# Reading the interface between a nanobody and orotate phosphoribosyltransferase

The starting design is a 112-residue nanobody that sits with its CDR loops against a patch of loops, strands and helices on its target, orotate phosphoribosyltransferase from a Gammaproteobacteria bacterium.

Target sequence: MLAQQVLEFGQFTLKSGRRSPYFFNLGAIDSGDGIRRLGSAYAERLRRLGYVFDVIAGPAYKGIPIAVSTSIDMAATGHPVGVAYNRKERKEHGEGGVLVGMPLAQRKVVIVDDVLTAGTAVLELARLVREAGGHLVAVLVALDRQEYIEGGTQTALETISGELSVPVESIAGLNDVVRCIKNDPKYHEILTELANYQHAHCRVIE

Starting nanobody: EVQLVESGGGLVQAGGSLRLSCVASGITISNHFMAWYRQPPGNERDWVATIYKGFINYADSVKGRFTVSRDNAKNTLYLQMNSLEPEDTATYYCWDQRNFIWGQGTLVTVSS

Predicted starting complex, target first:
């Protein structure tokens, strides 16, 4: 399962300085088959969510393979959509724009990315989409950590959703990770630590 | 067929209250990103409020007077409008981001 490739357990320090018993790293997926499966997971999630859209956009750089692989899976399943992404730097000669791919004017756009921490890449791409005349419909990420930002009452996804005025969806949340591993004896010791982490830092799940 | 139908508009005196309903059919709107907008006579459509999962945001002009809620069993979004002012006169529209659709609108007139 892809989850075993991207989840690490132990003692980690997040950007916020908070200690975490797990780490999520999509960069660990480094094969064509892995990327294919990742795109299939995003495409399936979008299909189940049912958003109406024309284009999948991915912020540079990690969002680009996700956007491309997702669009390929959607085309193969009868739902072709456009692809777009940004350059981090403007081309030096002959070309002015930072957006690449399908023109976005008057098109409905979903942004895909791996993980939202500060959301800087997603926020940048969202701004570019709107400047190009596109309609941002939603953002889809791989994992919602479901934890409150330090000093606040909102999670990272909730904060970014408010800033963008669009929904921010995920393929999975931390509670789904816990549910996935809870019957695996390999993870017995970590489950208590994860439960404590959820209690200390995460939105209550009913 | 996916459809949003607003109701509950009408004529009300300043200081009064109204409750608008937006009934969805052909879809289930639980957990949808939804919004209320209004269009005053001769003006552009203005954002009023948004609801998404457990979070609700309001325009400054209606904060403290308007309340959004959602009844999943009735597949209905509500806008409770209190302490109405003549400036609240508008056609009120329901918006569903997921399906990218508007309702037909319901007219609210607030008299002096």
């Amino acid at each position: 399962m892809l989850a075993q490739q991207v989840l690490e357990f132990g003692q980690f320090t997040l950007k916020s300085g908070r200690r975490s018993p797990y780490f999520f790293n999509l960069g660990a997926i480094d094969s064509g088959d892995g990327i294919r499966r990742l795109g299939s997971a995003y495409a399936e999630r979008l299909r189940r969510l049912g958003y109406v859209f024309d284009v999948i956009a991915g912020p540079a750089y990690k969002g680009i393979p996700i956007a491309v692989s997702t669009s390929i899976d959607m085309a193969a399943t009868g739902h072709p959509v456009g692809v777009a992404y940004n350059r981090k730097e403007r081309k030096e000669h002959g070309e002015g724009g930072v957006l690449v791919g399908m023109p976005l004017a008057q098109r409905k756009v979903v942004i895909v990315d791996d993980v939202l921490t500060a959301g800087t890449a997603v926020l940048e791409l969202a701004r570019l989409v709107r400047e190009a005349g596109g309609h941002l419909v939603a953002v889809l990420v791989a994992l919602d950590r479901q934890e409150y930002i330090e000093g606040g009452t909102q999670t990272a996804l909730e904060t970014i959703s408010g800033e963008l005025s669009v929904p921010v969806e995920s393929i999975a949340g931390l509670n789904d990770v816990v549910r996935c591993i809870k019957n695996d004896p390999k993870y017995h010791e970590i489950l208590t630590e994860l439960a404590n982490y959820q209690h200390a830092h995460c939105r209550v799940i009913e | 067929e996916v459809q949003l139908v607003e109701s509950g508009g009408g004529l009300v005196q300043a200081g009064g209250s109204l409750r608008l309903s937006c009934v969805a059919s052909g879809i289930t709107i639980s957990n949808h990103f939804m919004a209320w907008y209004r269009q005053p006579p001769g003006n552009e459509r203005d954002w009023v409020a948004t609801i998404y999962k457990g979070f609700i945001n309001y325009a400054d002009s209606v904060k403290g007077r308007f309340t959004v809620s959602r009844d999943n069993a009735k597949n209905t979004l509500y806008l409770q409008m209190n302490s109405l002012e003549p400036e609240d006169t508008a056609t009120y529209y329901c918006w569903d981001q997921r399906n990218f659709i508007w309702g037909q609108g319901t007219l609210v007139t607030v008299s002096s």

Numbering runs sequentially along each chain rather than following an antibody scheme. The binder's Phe33, in CDR1, lies on target residues Ser165 to Pro167. From CDR2, Tyr52 reaches the target's Ser161 and Pro167 to Glu169, while Phe55 meets its Glu158 and Arg203. From CDR3, Gln97 binds the backbone of a target loop, Arg98 runs along target residues Leu49 to Val52, and Phe100 rests on the target's Lys108, His135 and Val137.

All structures and binding effects here are computed, and none has been tested by experiment. Each mutant carries one replacement and is compared with the parent sequence, the best design up to that point.

## Gln97Tyr

The binder's Gln97 hydrogen-bonds to the backbone of target Leu136 and Val137 and rests against Pro167. Would Gln97Tyr be a gain or a loss for binding?

The prediction is a large loss. The mutant has no reliable modeled pose, so its contacts are unknown. A bulky, rigid ring probably cannot reproduce the bonds that glutamine's amide makes to the loop.

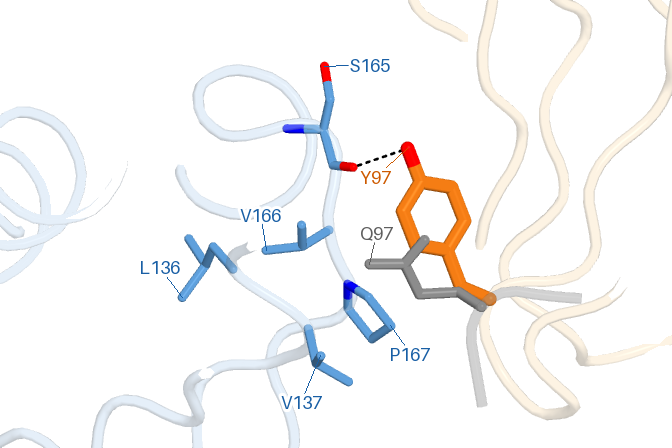
Gln97Tyr beside target Leu136, Val137 and Pro167, with the old side chain gray, the new one orange and target residues blue. In every panel, a dashed line is a polar contact in that particular model; a bond that most other predictions lack is treated as absent in the text.

## Tyr52Ile

The binder's Tyr52 lies against target Ser161 and Pro167 and hydrogen-bonds to Glu169 and the Val168 backbone. If the binder carried Tyr52Ile, would its binding get stronger?

No, it is expected to weaken sharply. No convincing placement on the target emerges. Isoleucine is hydrophobic, but it likely lacks the reach and flat face that let a ring cover this surface.

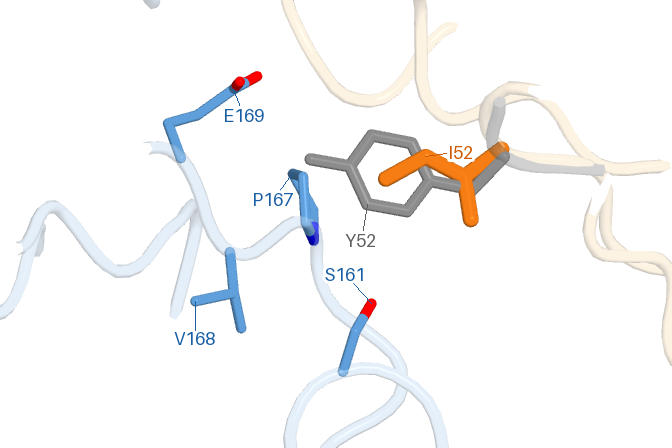
Tyr52Ile, overlaid on the parent's pose, with target Ser161, Pro167, Val168 and Glu169.

## Arg98Tyr

The binder's Arg98 lies along target Leu49, Gly50 and Tyr51, hydrogen-bonds to the Leu49 backbone and forms a salt bridge with Glu169. Its own backbone pairs with that of target Val52. If Arg98Tyr were made, would you call the result a stronger or weaker binder?

Much weaker, by prediction. How the mutant would sit is uncertain. Tyrosine has no positive charge to offer Glu169, which plausibly contributes to the loss.

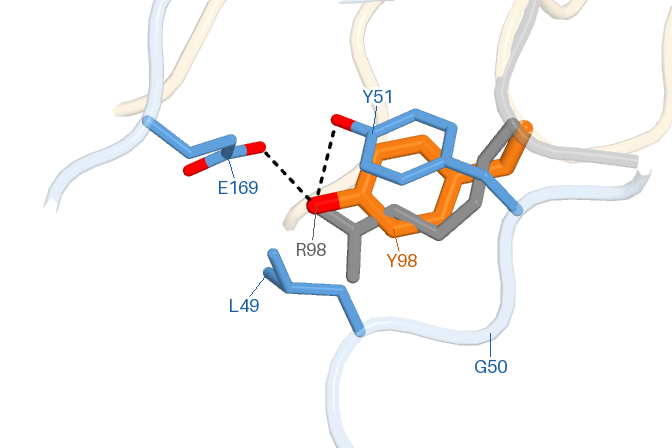
Arg98Tyr with target Leu49, Gly50, Tyr51 and Glu169.

## Asn99His

The binder's Asn99, in CDR3, only grazes target Gly50 and Val52. After Asn99His, how well does this binder bind?

Probably better than before, according to the model. Histidine brushes the same two residues just as lightly, so the contacts do not explain the gain. This mutant becomes the parent sequence.

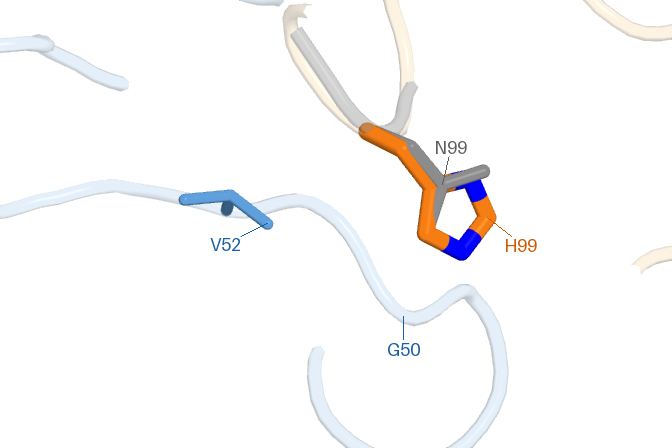
Asn99His next to target Gly50 and Val52.

## Gln97Asp

In the His99 parent, the binder's Gln97 bonds to the backbone of target Leu136 and Val137 and leans on Val137 and Pro167. True or false: Gln97Asp makes the nanobody a weaker binder.

True, it is predicted to become far weaker. Aspartate still touches Val137 and Pro167, but the backbone hydrogen bonds disappear. It is shorter than glutamine and its charged side chain cannot donate a hydrogen bond, suggesting that filling the space is not enough.

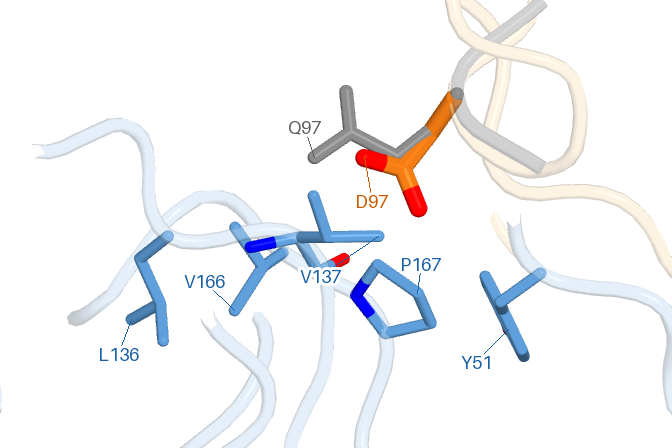
Gln97Asp among target Tyr51, Leu136, Val137 and Pro167.

## Tyr52Ser

The binder's Tyr52 still covers target Ser161 and Pro167 and bonds to Val168 and Glu169. Would Tyr52Ser be a gain or a loss for binding?

A loss, in the model. Serine makes no lasting contact with the target. The binder's Phe55 picks up target Ser161, but a salt bridge that the parent makes from binder Lys53 to target Glu169 is lost. A hydroxyl seems of little use without a ring to carry it to the surface.

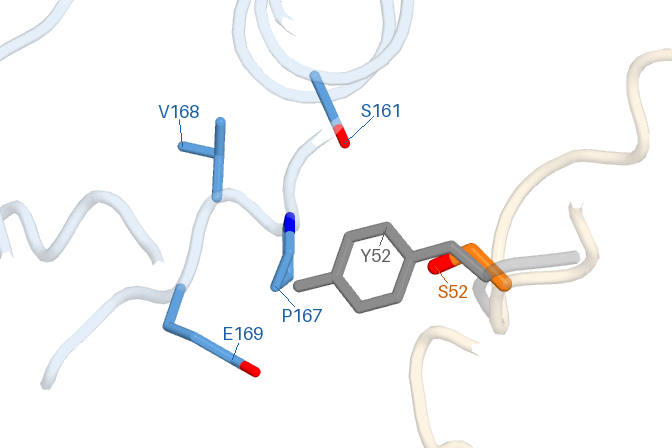
Tyr52Ser facing target Ser161, Pro167, Val168 and Glu169.

## Arg98Tyr with His99

With histidine beside it, the binder's Arg98 keeps its contacts along target Leu49 to Val52 and its salt bridge to Glu169. If this parent carried Arg98Tyr, would its binding get stronger?

No, the computed binding weakens greatly. Once more the mutant finds no dependable pose. The new neighbor apparently does not make up for removing arginine.

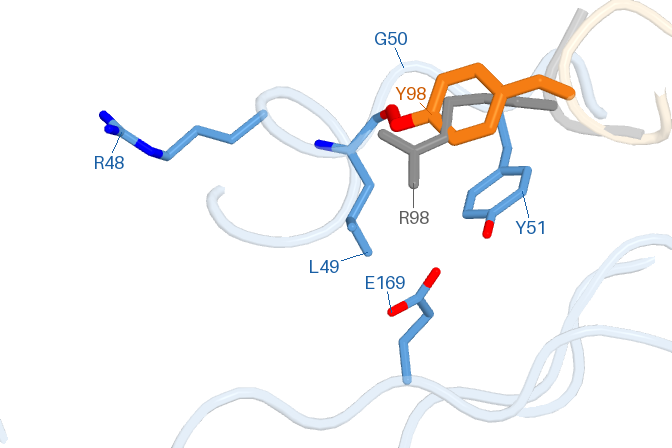
Arg98Tyr with target Arg48, Leu49, Gly50, Tyr51 and Glu169.

## Arg98Met

The binder's Arg98 both lies against target Leu49 to Tyr51 and makes polar bonds to Leu49 and Glu169. If it were replaced by methionine, long and flexible but uncharged, would you call the result a stronger or weaker binder?

The model calls it far weaker. Methionine keeps the packing on all three residues and the backbone pairing with target Val52, but loses the Leu49 hydrogen bond and the salt bridge. This points to arginine's charged tip as the valuable part.

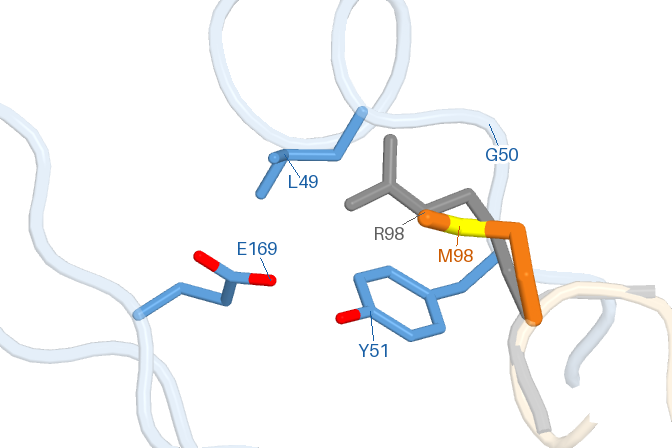
Arg98Met alongside target Leu49, Gly50, Tyr51 and Glu169.

## Arg98Asn

The binder's Arg98 spans the gap between target Leu49 and Glu169, passing Gly50 and Tyr51. After Arg98Asn, how well does this binder bind?

Probably less well than before, by prediction. Asparagine retains only the contact with target Tyr51 and the backbone pairing with Val52, and the binder's Gln97 stops packing on target Val137. A short, neutral amide presumably cannot stand in for arginine's tip. The contacts do not reveal why it costs less than methionine.

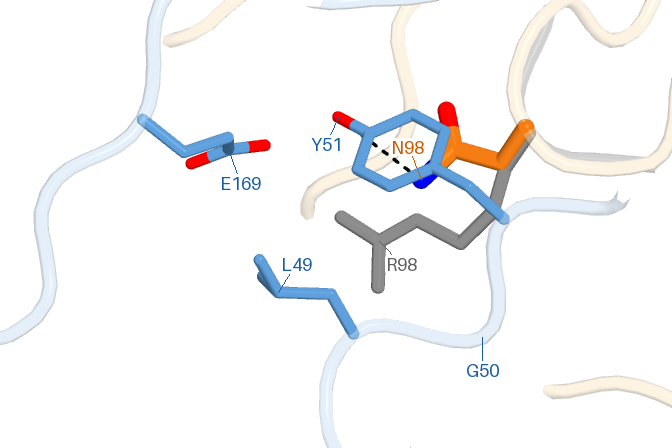
Arg98Asn near target Leu49, Gly50, Tyr51 and Glu169.

## Gln97His

The binder's Gln97 sits against target Val137 and Pro167, bonded to the backbone of Leu136 and Val137. True or false: Gln97His makes the nanobody a weaker binder.

True, the expected drop is large. The model cannot place this mutant with confidence. Histidine can donate and accept hydrogen bonds, but its ring probably presents those groups in the wrong geometry for this loop.

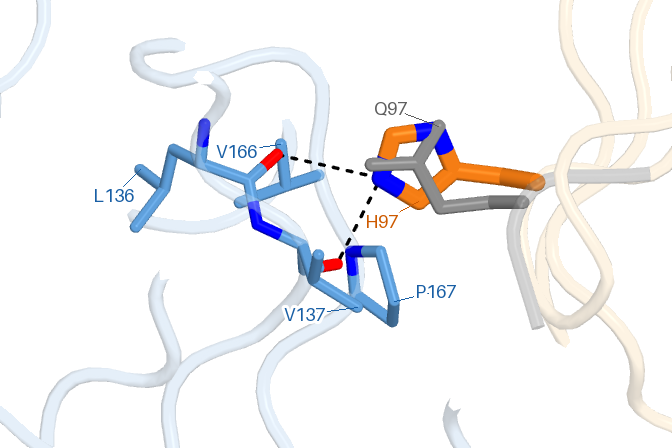
Gln97His with target Leu136, Val137, Val166 and Pro167.

## Tyr52Glu

The binder's Tyr52 rests on target Ser161 and Pro167 and bonds to Glu169 and the Val168 backbone. Would Tyr52Glu be a gain or a loss for binding?

A large predicted loss. The mutant settles into no trustworthy pose. Glutamate removes the aromatic surface and would bring negative charge near target Glu169, and both changes may count against it.

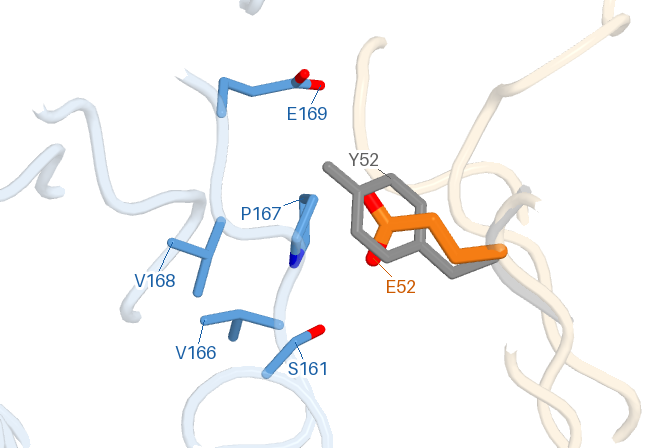
Tyr52Glu, overlaid on the parent's pose, with target Ser161 and Val166 to Glu169.

## Gln97Asn

The binder's Gln97 uses its amide to bond to the backbone of target Leu136 and Val137. If the binder carried Gln97Asn, with the same amide on a chain one carbon shorter, would its binding get stronger?

No, it is predicted to fall steeply. No clear binding arrangement is found. Because the chemical group is unchanged, the likely problem is reach: the amide seems to need glutamine's full length.

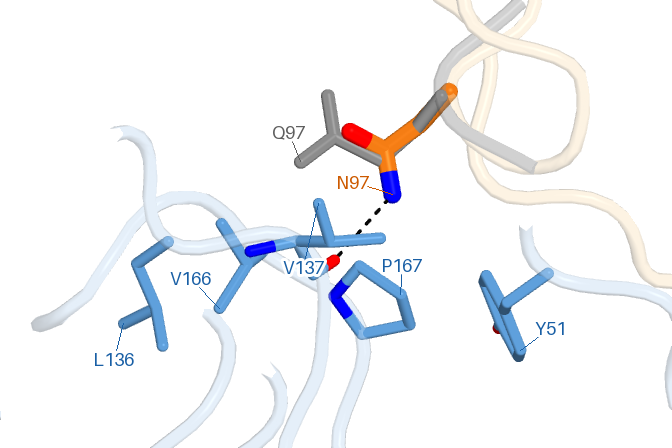
Gln97Asn amid target Tyr51, Leu136, Val137 and Pro167.

## His99Arg

The binder's His99 makes only glancing contact with target Gly50 and Val52. If His99Arg were made, would you call the result a stronger or weaker binder?

Stronger, in the model. Arginine packs against target Val52, although the binder's Tyr52 loses its hydrogen bond to target Glu169. The longer side chain may help by laying its hydrocarbon portion on the valine; no new salt bridge appears. This mutant, with Arg99, becomes the parent sequence.

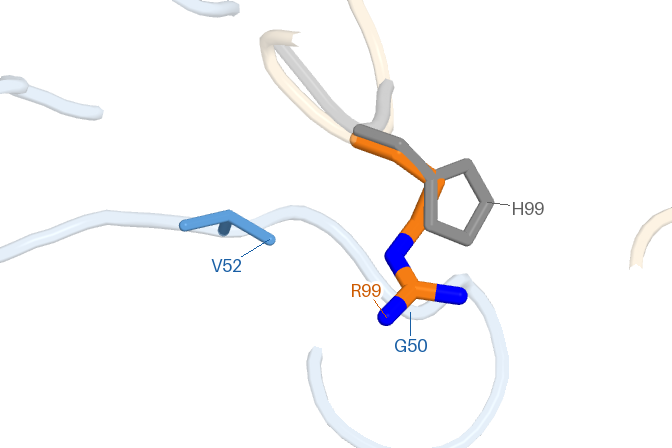
His99Arg next to target Gly50 and Val52.

## Arg98Tyr with Arg99

The binder's Arg98, now beside a second arginine, still lines target Leu49 to Val52 and pairs with Glu169. After Arg98Tyr in this parent, how well does the binder bind?

Probably far less well, the model indicates. This time tyrosine has a defined position: it touches target Leu49 and Tyr51, hydrogen-bonds to Tyr51 and Glu169, and keeps the backbone pairing with Val52. The binder's Tyr52 also regains its bond to Glu169. These neutral bonds apparently cannot replace the salt bridge and the bond to the Leu49 backbone.

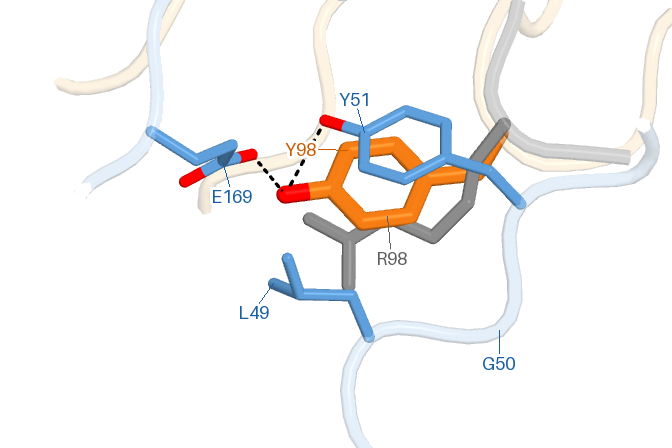
Arg98Tyr against target Leu49, Gly50, Tyr51 and Glu169.

## Tyr52Ser with Arg99

In this parent, the binder's Tyr52 lies on target Ser161 and Pro167 and hydrogen-bonds only to the Val168 backbone. True or false: Tyr52Ser makes the nanobody a weaker binder.

True, its predicted binding is weaker. Serine again has no stable hold on the target, and the binder's Phe55 trades target Glu158 for Ser161 and Gly162. That shift does not appear to compensate for the missing ring.

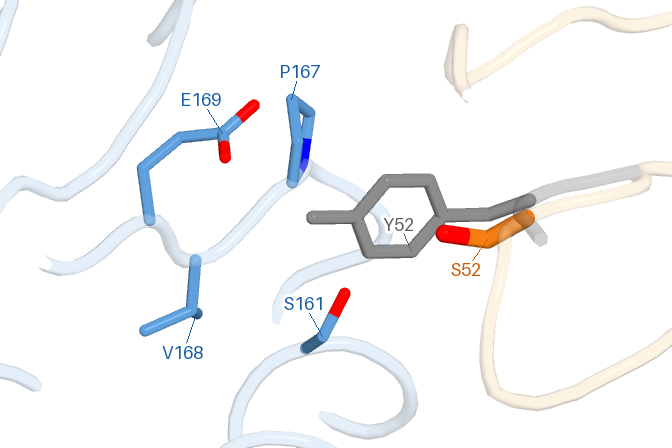
Tyr52Ser opposite target Ser161, Pro167, Val168 and Glu169.

## Tyr52Trp

The binder's Tyr52 offers its ring to target Ser161 and Pro167 and its hydroxyl to the Val168 backbone. Would Tyr52Trp be a gain or a loss for binding?

Neither one, as computed binding stays about the same. Tryptophan gives up the Val168 bond, but hydrogen-bonds to Ser161 and packs on Pro167 and Glu169. A large aromatic side chain thus seems to matter more than any particular hydrogen bond. The parent sequence keeps tyrosine.

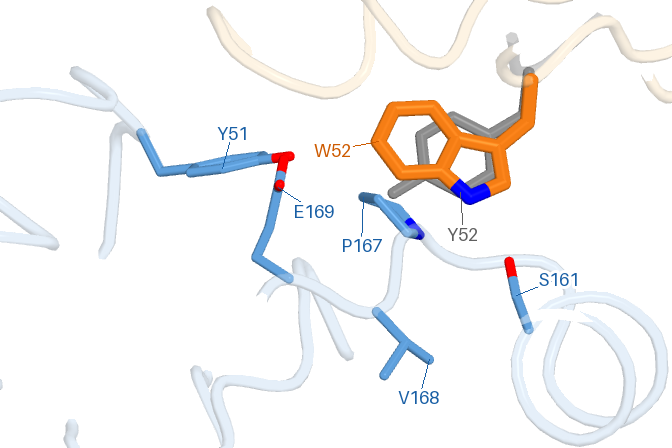
Tyr52Trp with target Tyr51, Ser161, Pro167, Val168 and Glu169.

## What this target wants from a binder

The best design differs from the start only by Asn99Arg, reached by way of histidine. It is predicted to bind far better than the start, though its modeled interface is only moderately certain.

Final nanobody: EVQLVESGGGLVQAGGSLRLSCVASGITISNHFMAWYRQPPGNERDWVATIYKGFINYADSVKGRFTVSRDNAKNTLYLQMNSLEPEDTATYYCWDQRRFIWGQGTLVTVSS

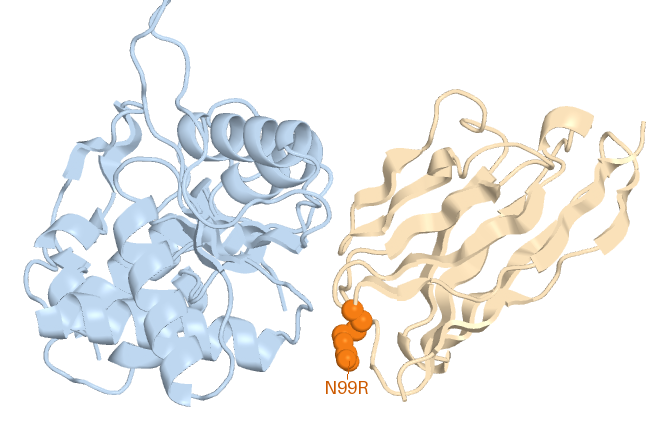
The final complex, with the target pale blue, the binder pale orange and Arg99, the side chain that differs from the start, as orange spheres.

The predictions favor three anchors on the binder. Position 97 calls for glutamine, whose amide reaches the backbone of target Leu136 and Val137; shorter side chains and rings both fare very poorly. Position 98 calls for arginine, bonding to the target's Leu49 backbone and Glu169, and neutral replacements are best avoided even when they pack well. Position 52 needs a large aromatic over target Pro167, either tyrosine or tryptophan, rather than a small, branched or acidic residue.

At the edge of the interface, position 99 has room for change, and the predictions prefer arginine lying against target Val52. The binder's Phe33, Phe55 and Phe100 supply further packing, but they are never varied, so the best side chains there remain unknown.